Biochemist: The target is the iron-sulfur cluster assembly accessory protein of Oscillatoria sp. FACHB-1407: MIHLSHAAIHELNRLKSRHPNANSVRLAVKPGGCADLHYSLEFGESTTALEHAYQYEGIQLIVDPESLVHLKGITIDYSEDLMGGGFRFHNPNAAHSCDCGNSFVAAHATAEQ

The starting design is an antibody Fv: VH: QVQLLESGAVLARPGTSVKISCKASGFNIALHIMHWVKQRPGQGLEWIGGNLQALDLLMYDPKFQGRVTITADTSTSTVFMELSSLRSEDTAVYYCARQGLYSLDYWGQGTLVTVSS VL: DIQMTQSPSSLSASVGDRVTITCKASQDVSNKLSWYQQKPEKAPKSLIYYEGHLSDGVPSRFSGSGSGTDYTLTISSLQPEDFATYYCLQTFDVPLTFGGGTKVEIK

Predicted structure:
Amino acid sequence: MIHLSHAAIHELNRLKSRHPNANSVRLAVKPGGCADLHYSLEFGESTTALEHAYQYEGIQLIVDPESLVHLKGITIDYSEDLMGGGFRFHNPNAAHSCDCGNSFVAAHATAEQ
Amino acid sequence: QVQLLESGAVLARPGTSVKISCKASGFNIALHIMHWVKQRPGQGLEWIGGNLQALDLLMYDPKFQGRVTITADTSTSTVFMELSSLRSEDTAVYYCARQGLYSLDYWGQGTLVTVSS
Amino acid sequence: DIQMTQSPSSLSASVGDRVTITCKASQDVSNKLSWYQQKPEKAPKSLIYYEGHLSDGVPSRFSGSGSGTDYTLTISSLQPEDFATYYCLQTFDVPLTFGGGTKVEIK
């Protein structure tokens, strides 16, 4: 349902070392950004009863259930260039993505009539 | 278009059970939390429980635990709520509602359940 | 359980008035707070989600604000169709809990 590339897993493990109290990464879709919706990847602890966890090598990924319809089938990659790196979202649920890569317009927005 | 259509009004005796349905169209019910909400006459809204089929999440308010069963049939795009051991305080309108992004964005028209002897 | 204290429980106002309704949560709900309008014998209608985002088709006279535990719904210029009962809902944790409601009546 959610796919993380090896590069994404590696980068998340690298970032996890900076957050020694965090046991998970939360993936969510939130309103706003340069388009209608934006992705959120945040390190943290403790989940609510409403959450589902995926296990990857060294990473527990928690998906906000209200975001699932926007995240099903997504691939999260990481690519690095000389100026820095960034997570890449290949989202089959997006009609188009903002140039920043962190925002998108849903193909069928949850708020559509 | 998104639509939730609930089954018709029910008159029931105390101690019996009722099962109401919520037929969804315009979306995949397996990917949304489907909620049930109670409203007694002249009263506010009260959450009963919810179900997300894709993640096998099933949740109930403890006040209803043991008397309520929420199920879904994704092949017919229908969610069900069964309430057993009916009492007079169960007389209410019961709404199904879809979880959108941080809201209950679509609601059924409501099913009136009347419990009387 | 997260308690939602909504106030006032009722208010009277005239067309054109500015109306403010508040919800206070017993703990931080991280902007997972939404507002609903309900008219008699009708299902609730979503107005505001994630603190301050308007649901589709909702007029811009409705706005939401707040954070943490304190949230506010504002109607900037009350219209005849806005006389209804309003509810807040937190979706941060189970059980989901509604505020007690605010009935907005014509003066």

How does it sit?

Structural biologist: All structures and binding effects here are computed, not measured. Numbering runs sequentially along each chain. Heavy-chain Leu31, His32, Ile33, Leu52, Leu55 and Leu57 cover a helical patch around target Pro65, Leu68 and Val69. Heavy-chain Gln99 meets target Glu66, while heavy-chain Leu101 and Tyr102 reach target Val29 and Pro31. Light-chain Lys32 forms salt bridges with target Asp64 and Glu66.

Biochemist: Is heavy-chain Ile33→Met, with light-chain Asp56→Gln and Asp93→Gln, tolerated without loss of affinity?

Structural biologist: Yes, predicted affinity is about unchanged, and the start remains the running best. The methionine keeps target Pro65 and adds Leu50, but light-chain Gln93 lets go of target Thr48, perhaps an even trade. Light-chain position 56 makes no lasting contact either way.

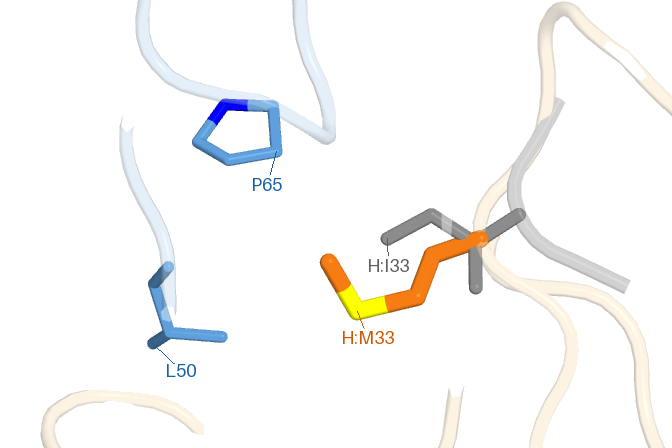
Heavy-chain Ile33→Met near target Leu50 and Pro65, with the old side chain gray, the new one orange and target residues blue. Dashes in these pictures mark polar contacts in a single prediction; the text goes by what most predictions agree on, which may be fewer bonds.

Biochemist: Is binding enhanced by heavy-chain Ala54→Pro, Arg98→Ile and Leu101→Val?

Structural biologist: No, predicted binding is greatly diminished. Heavy-chain Leu101 rests against target Val29 and Pro31, whereas the mutant cannot be placed reliably. Valine may fall short, or the other mutations may distort their loops.

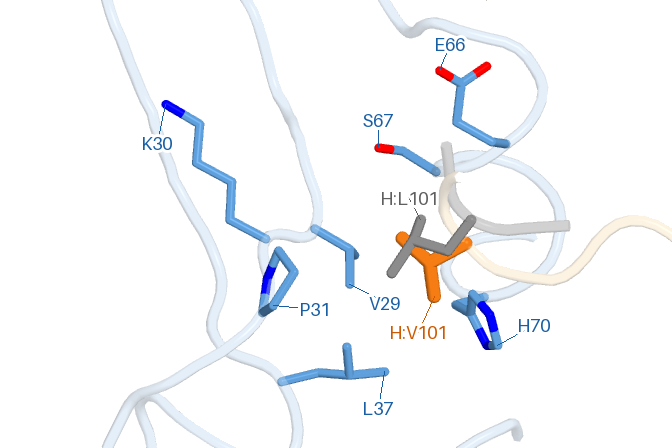
Heavy-chain Leu101→Val near target Val29, Pro31 and Glu66.

Biochemist: Do heavy-chain Leu31→Phe and His32→Met, with light-chain His53→Arg, hurt or help?

Structural biologist: They help predicted binding, and this becomes the running best. The phenylalanine keeps target Leu68, Val69 and Lys72 and adds Gln113. The methionine and arginine retain target Val69 and Pro31, respectively. The larger ring may bury more surface, though its contribution is not isolated.

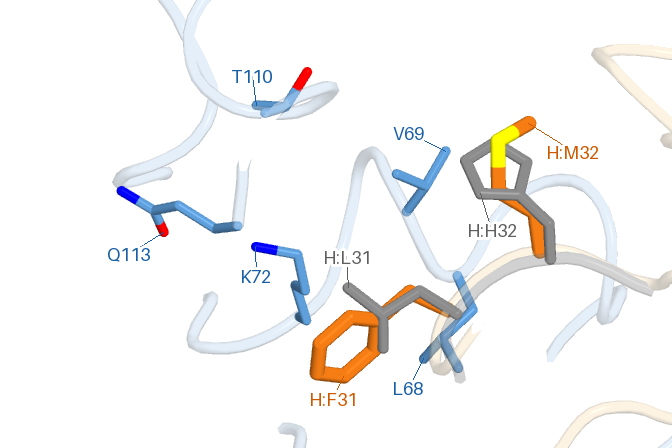
Heavy-chain Leu31→Phe and His32→Met near target Leu68, Val69, Lys72 and Gln113.

Biochemist: What happens with heavy-chain Leu101→His and light-chain Val94→Ile?

Structural biologist: Predicted binding deteriorates, so neither is kept. The histidine retains target Pro31 and makes a backbone hydrogen bond to Glu66, but gives up Val29 and Lys30. The isoleucine loses target Ala49. The antibody shifts, drawing heavy-chain Phe31 off target Leu68, Val69 and Lys72, and this lost packing may be the cost.

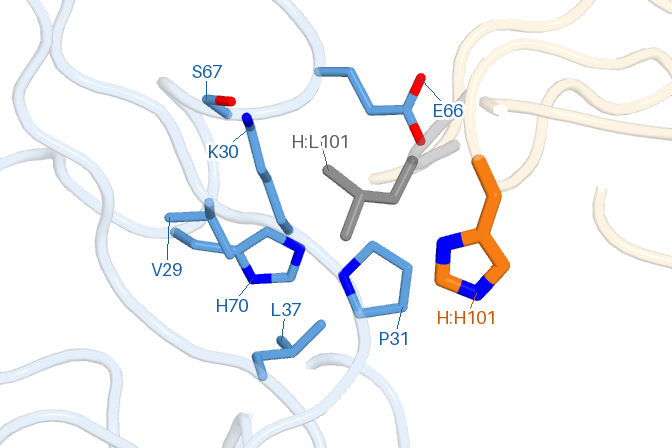
Heavy-chain Leu101→His near target Val29, Lys30, Pro31 and Glu66.

Biochemist: After heavy-chain Met32→Tyr and Ala54→Leu, does binding go down?

Structural biologist: No, it is predicted to stay level, and the running best stands. The tyrosine adds a hydrogen bond to target Glu112, and the leucine reaches target Met1 and Leu68. However, heavy-chain Phe31 and Leu52 leave target Leu68, and heavy-chain Leu57 leaves target Pro65, possibly cancelling the gains.

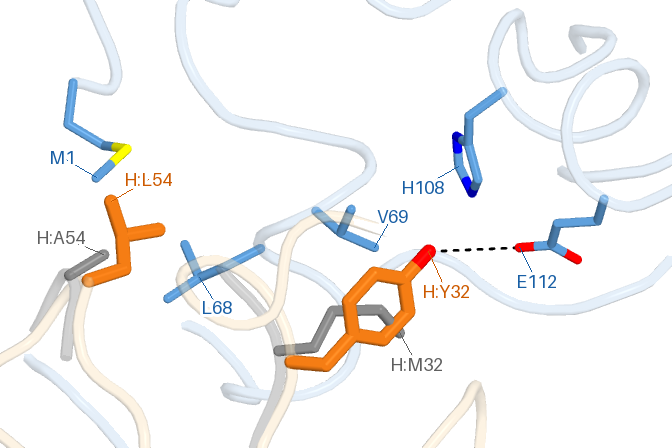
Heavy-chain Met32→Tyr and Ala54→Leu near target Met1, Leu68, Val69 and Glu112.

Biochemist: Are heavy-chain Gly26→Asn, Leu55→Tyr and Gln99→Glu tolerated?

Structural biologist: No, much of the predicted affinity is lost. The antibody docks differently: the tyrosine meets target Leu41 and Phe87 instead of His52 and Leu68, and the glutamate pairs with target Arg14 and Arg18. At the original site, its charge might repel target Glu66.

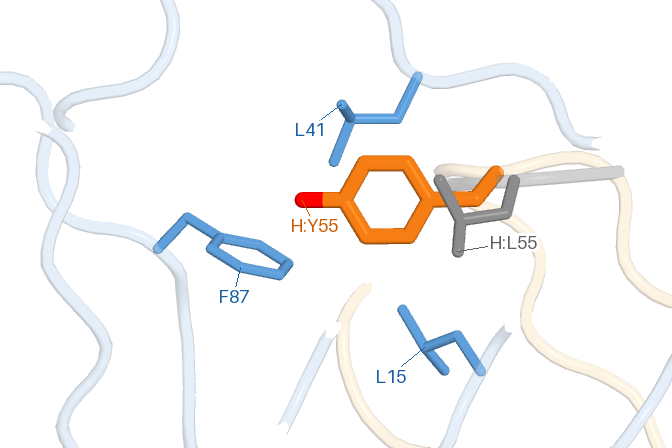
Heavy-chain Leu55→Tyr near target Leu15, Leu41 and Phe87, with the old binder laid onto the new pose.

Biochemist: Is binding enhanced by heavy-chain Met32→Tyr, Tyr102→Trp and Ser103→Gly?

Structural biologist: Yes, modelled binding is enhanced, and all three carry forward. The tryptophan lies against target Pro31 and Leu37, giving up the old hydrogen bond to the Val29 backbone. The new tyrosine only grazes the target, and the glycine has no steady partner. The antibody shifts so that heavy-chain Leu52 and Leu55 take over target Val69 from heavy-chain Phe31. A broader ring beside a flexible glycine may permit better seating.

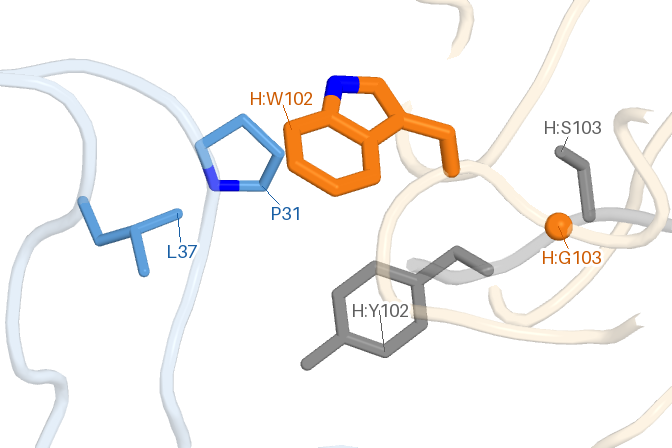
Heavy-chain Tyr102→Trp and Ser103→Gly near target Pro31 and Leu37, with the old binder laid onto the new pose.

Biochemist: Do heavy-chain Gly100→Leu and Leu101→Ile, with light-chain Tyr49→Leu, hurt or help?

Structural biologist: They hurt predicted binding and are dropped. The isoleucine gains target Lys30 but loses Pro31 and His70, and neither new leucine finds a firm contact. Hydrogen bonds to target Glu66, Pro31 and Thr48 disappear elsewhere, suggesting a poorer fit across several loops.

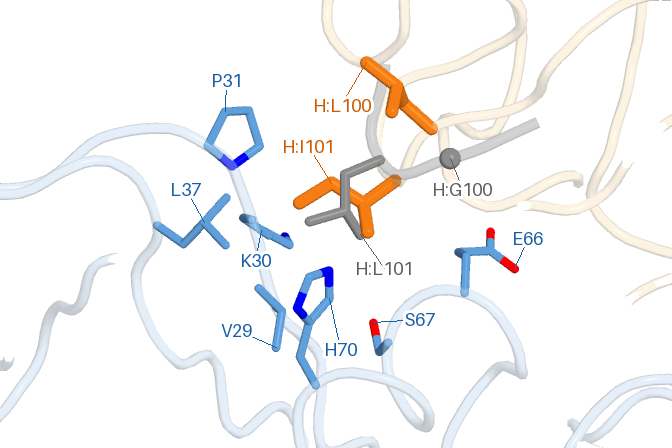
Heavy-chain Gly100→Leu and Leu101→Ile near target Val29, Pro31, Glu66 and His70.

Biochemist: What happens with heavy-chain Leu55→Phe and Gln99→Lys, plus light-chain Glu51→Gln?

Structural biologist: Predicted binding deteriorates sharply. No dependable pose emerges to explain why. In the running best, the leucine covers target Pro65, Leu68, Val69 and Lys72, the glutamine hydrogen-bonds to target Glu66, and the glutamate pairs with target Lys30, so each mutation puts an interaction at risk.

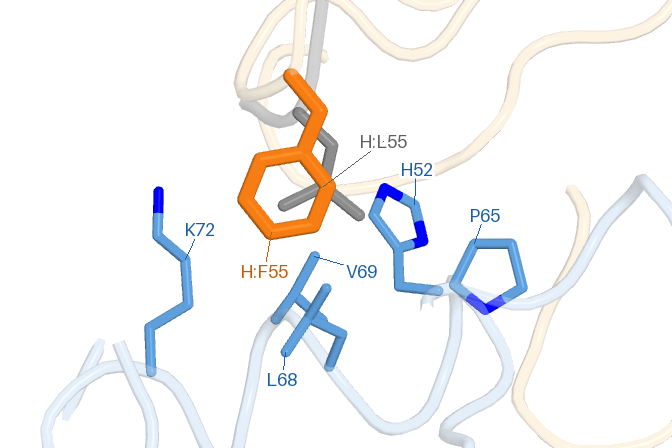
Heavy-chain Leu55→Phe near target Pro65, Leu68, Val69 and Lys72, with the mutant laid onto the earlier pose.

Biochemist: After heavy-chain Leu52→Asp, with light-chain Asp93→Gly and Val94→Asp, does binding go down?

Structural biologist: Yes, predicted binding falls steeply. The original residues touch target Pro65 and Val69, Thr48, and Leu50, respectively, while the mutant's placement is uncertain. Both new aspartates would face nonpolar surface, where burying a charge is likely costly.

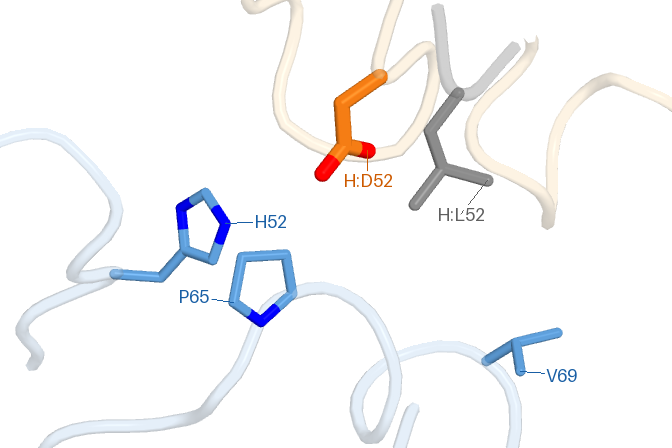
Heavy-chain Leu52→Asp near target His52, Pro65 and Val69.

Biochemist: Are heavy-chain Gly100→Lys and Leu101→His tolerated?

Structural biologist: Yes, predicted affinity even improves, making this the running best. The lysine only brushes target Glu66. The histidine keeps target Pro31 and trades leucine's wider packing for a backbone hydrogen bond to Glu66. Heavy-chain Phe27, Phe31 and Tyr32 gain target Glu112, Val69 and His108, respectively, which may outweigh contacts lost elsewhere. The same histidine appears in an earlier, poorer mutant, so its surroundings or companion mutation seem to matter.

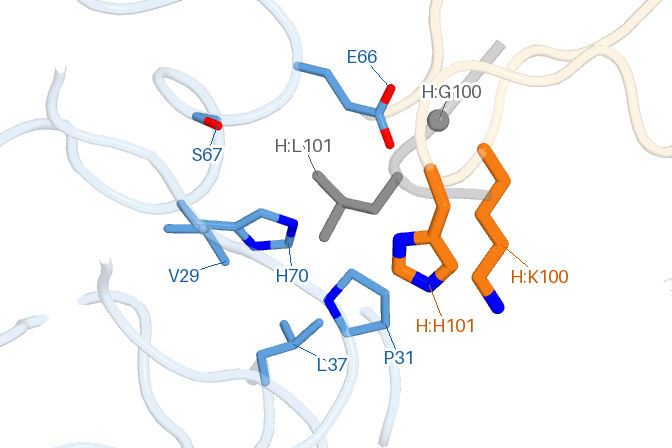
Heavy-chain Gly100→Lys and Leu101→His near target Pro31, Glu66 and His70.

Biochemist: Is binding enhanced by heavy-chain Ala54→Leu and Asp56→Glu, with light-chain Lys32→Arg?

Structural biologist: Yes, computed binding is enhanced, and all three are kept. The leucine exchanges a backbone hydrogen bond to target Lys72 for packing against Val69, while the glutamate has no lasting contact. The arginine loses the salt bridge to target Asp64 and stays near the like-charged target Arg26, which light-chain Phe92 now touches. The new packing may help, but the contacts explain this gain only partly.

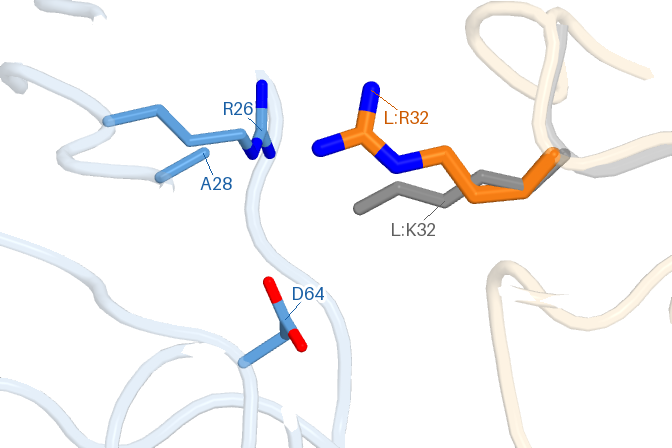
Light-chain Lys32→Arg near target Arg26, Ala28 and Asp64.

Biochemist: Do heavy-chain Phe31→Met and Leu57→Phe, with light-chain Phe92→Asn, hurt or help?

Structural biologist: They hurt predicted binding badly. The methionine keeps target His108 but loses Val69, and the asparagine gives up packing against target Arg26 and Thr48. Hydrogen bonds to target Asp64 and Leu50 also go. Heavy-chain Phe57 adds target Leu50 and His52, apparently too little to compensate.

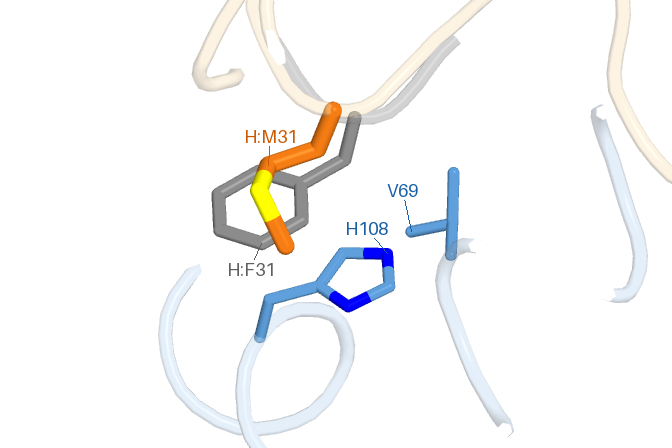
Heavy-chain Phe31→Met near target Val69 and His108.

Biochemist: What happens with heavy-chain Leu55→Tyr and light-chain Arg32→Trp?

Structural biologist: Binding is expected to deteriorate greatly. The tyrosine leaves target Pro65 for Val69 and Lys72 and hydrogen-bonds to the Leu68 backbone. The new tryptophan meets target Asp64, against which heavy-chain Trp102 no longer packs, and light-chain Asp93 loses its hydrogen bond to target Leu50. The bulky rings may displace better contacts than they make.

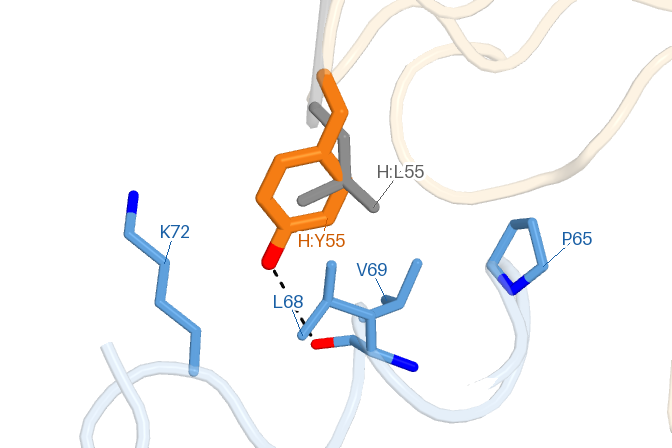
Heavy-chain Leu55→Tyr near target Pro65, Leu68, Val69 and Lys72.

Biochemist: After heavy-chain Asn28→Tyr and Leu52→Tyr, does binding go down?

Structural biologist: Yes, predicted binding drops a long way. Both positions keep their partners, target Glu112 for the first and Pro65 and Val69 for the second, so local contacts do not explain it. Heavy-chain Phe31 and Tyr32 lose target Val69 and His108, and light-chain Asp93 again loses its bond to target Leu50, perhaps because the added bulk pushes them away.

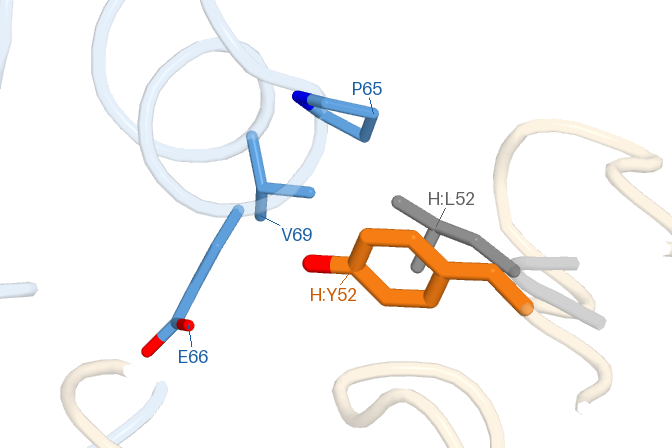
Heavy-chain Leu52→Tyr near target Pro65, Glu66 and Val69.

Biochemist: Which design is best overall?

Structural biologist: It carries heavy-chain Leu31→Phe, His32→Tyr, Ala54→Leu, Asp56→Glu, Gly100→Lys, Leu101→His, Tyr102→Trp and Ser103→Gly, with light-chain Lys32→Arg and His53→Arg. Its interface is modelled confidently, and it is predicted to bind far better than the start. Its sequence is: VH: QVQLLESGAVLARPGTSVKISCKASGFNIAFYIMHWVKQRPGQGLEWIGGNLQLLELLMYDPKFQGRVTITADTSTSTVFMELSSLRSEDTAVYYCARQKHWGLDYWGQGTLVTVSS VL: DIQMTQSPSSLSASVGDRVTITCKASQDVSNRLSWYQQKPEKAPKSLIYYEGRLSDGVPSRFSGSGSGTDYTLTISSLQPEDFATYYCLQTFDVPLTFGGGTKVEIK

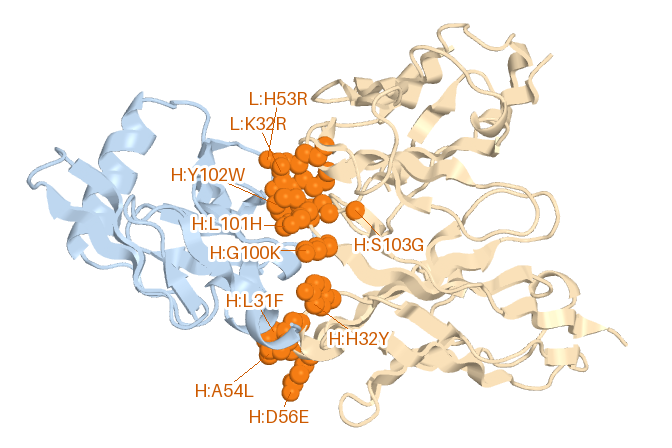
The whole final complex, with the target pale blue, the binder pale orange and side chains that differ from the start as orange spheres.

Biochemist: What does this target want from a binder?

Structural biologist: The predictions favor aliphatic cover over target Pro65, Leu68 and Val69, supplied by heavy-chain leucines 52, 54, 55 and 57. Beside them, aromatic heavy-chain Phe27, Phe31 and Tyr32 engage target Val69, His108 and Glu112. The target's acidic Asp64 and Glu66 take hydrogen bonds from heavy-chain Gln99, Trp102 and the His101 backbone. Light-chain Tyr50 and Arg53 combine packing and hydrogen bonding at target Lys30 and Pro31. The ring of light-chain Phe92 covers target Arg26 and Thr48, and light-chain Asp93 bonds to the backbone of target Ala49 and Leu50.

The predictions disfavor aromatics at heavy-chain 55, aspartate or tyrosine at heavy-chain 52, either charge at heavy-chain 99, beta-branched residues at heavy-chain 101, and removing the rings at heavy-chain 31 and light-chain 92. Every mutant combines several mutations, so each preference remains an inference.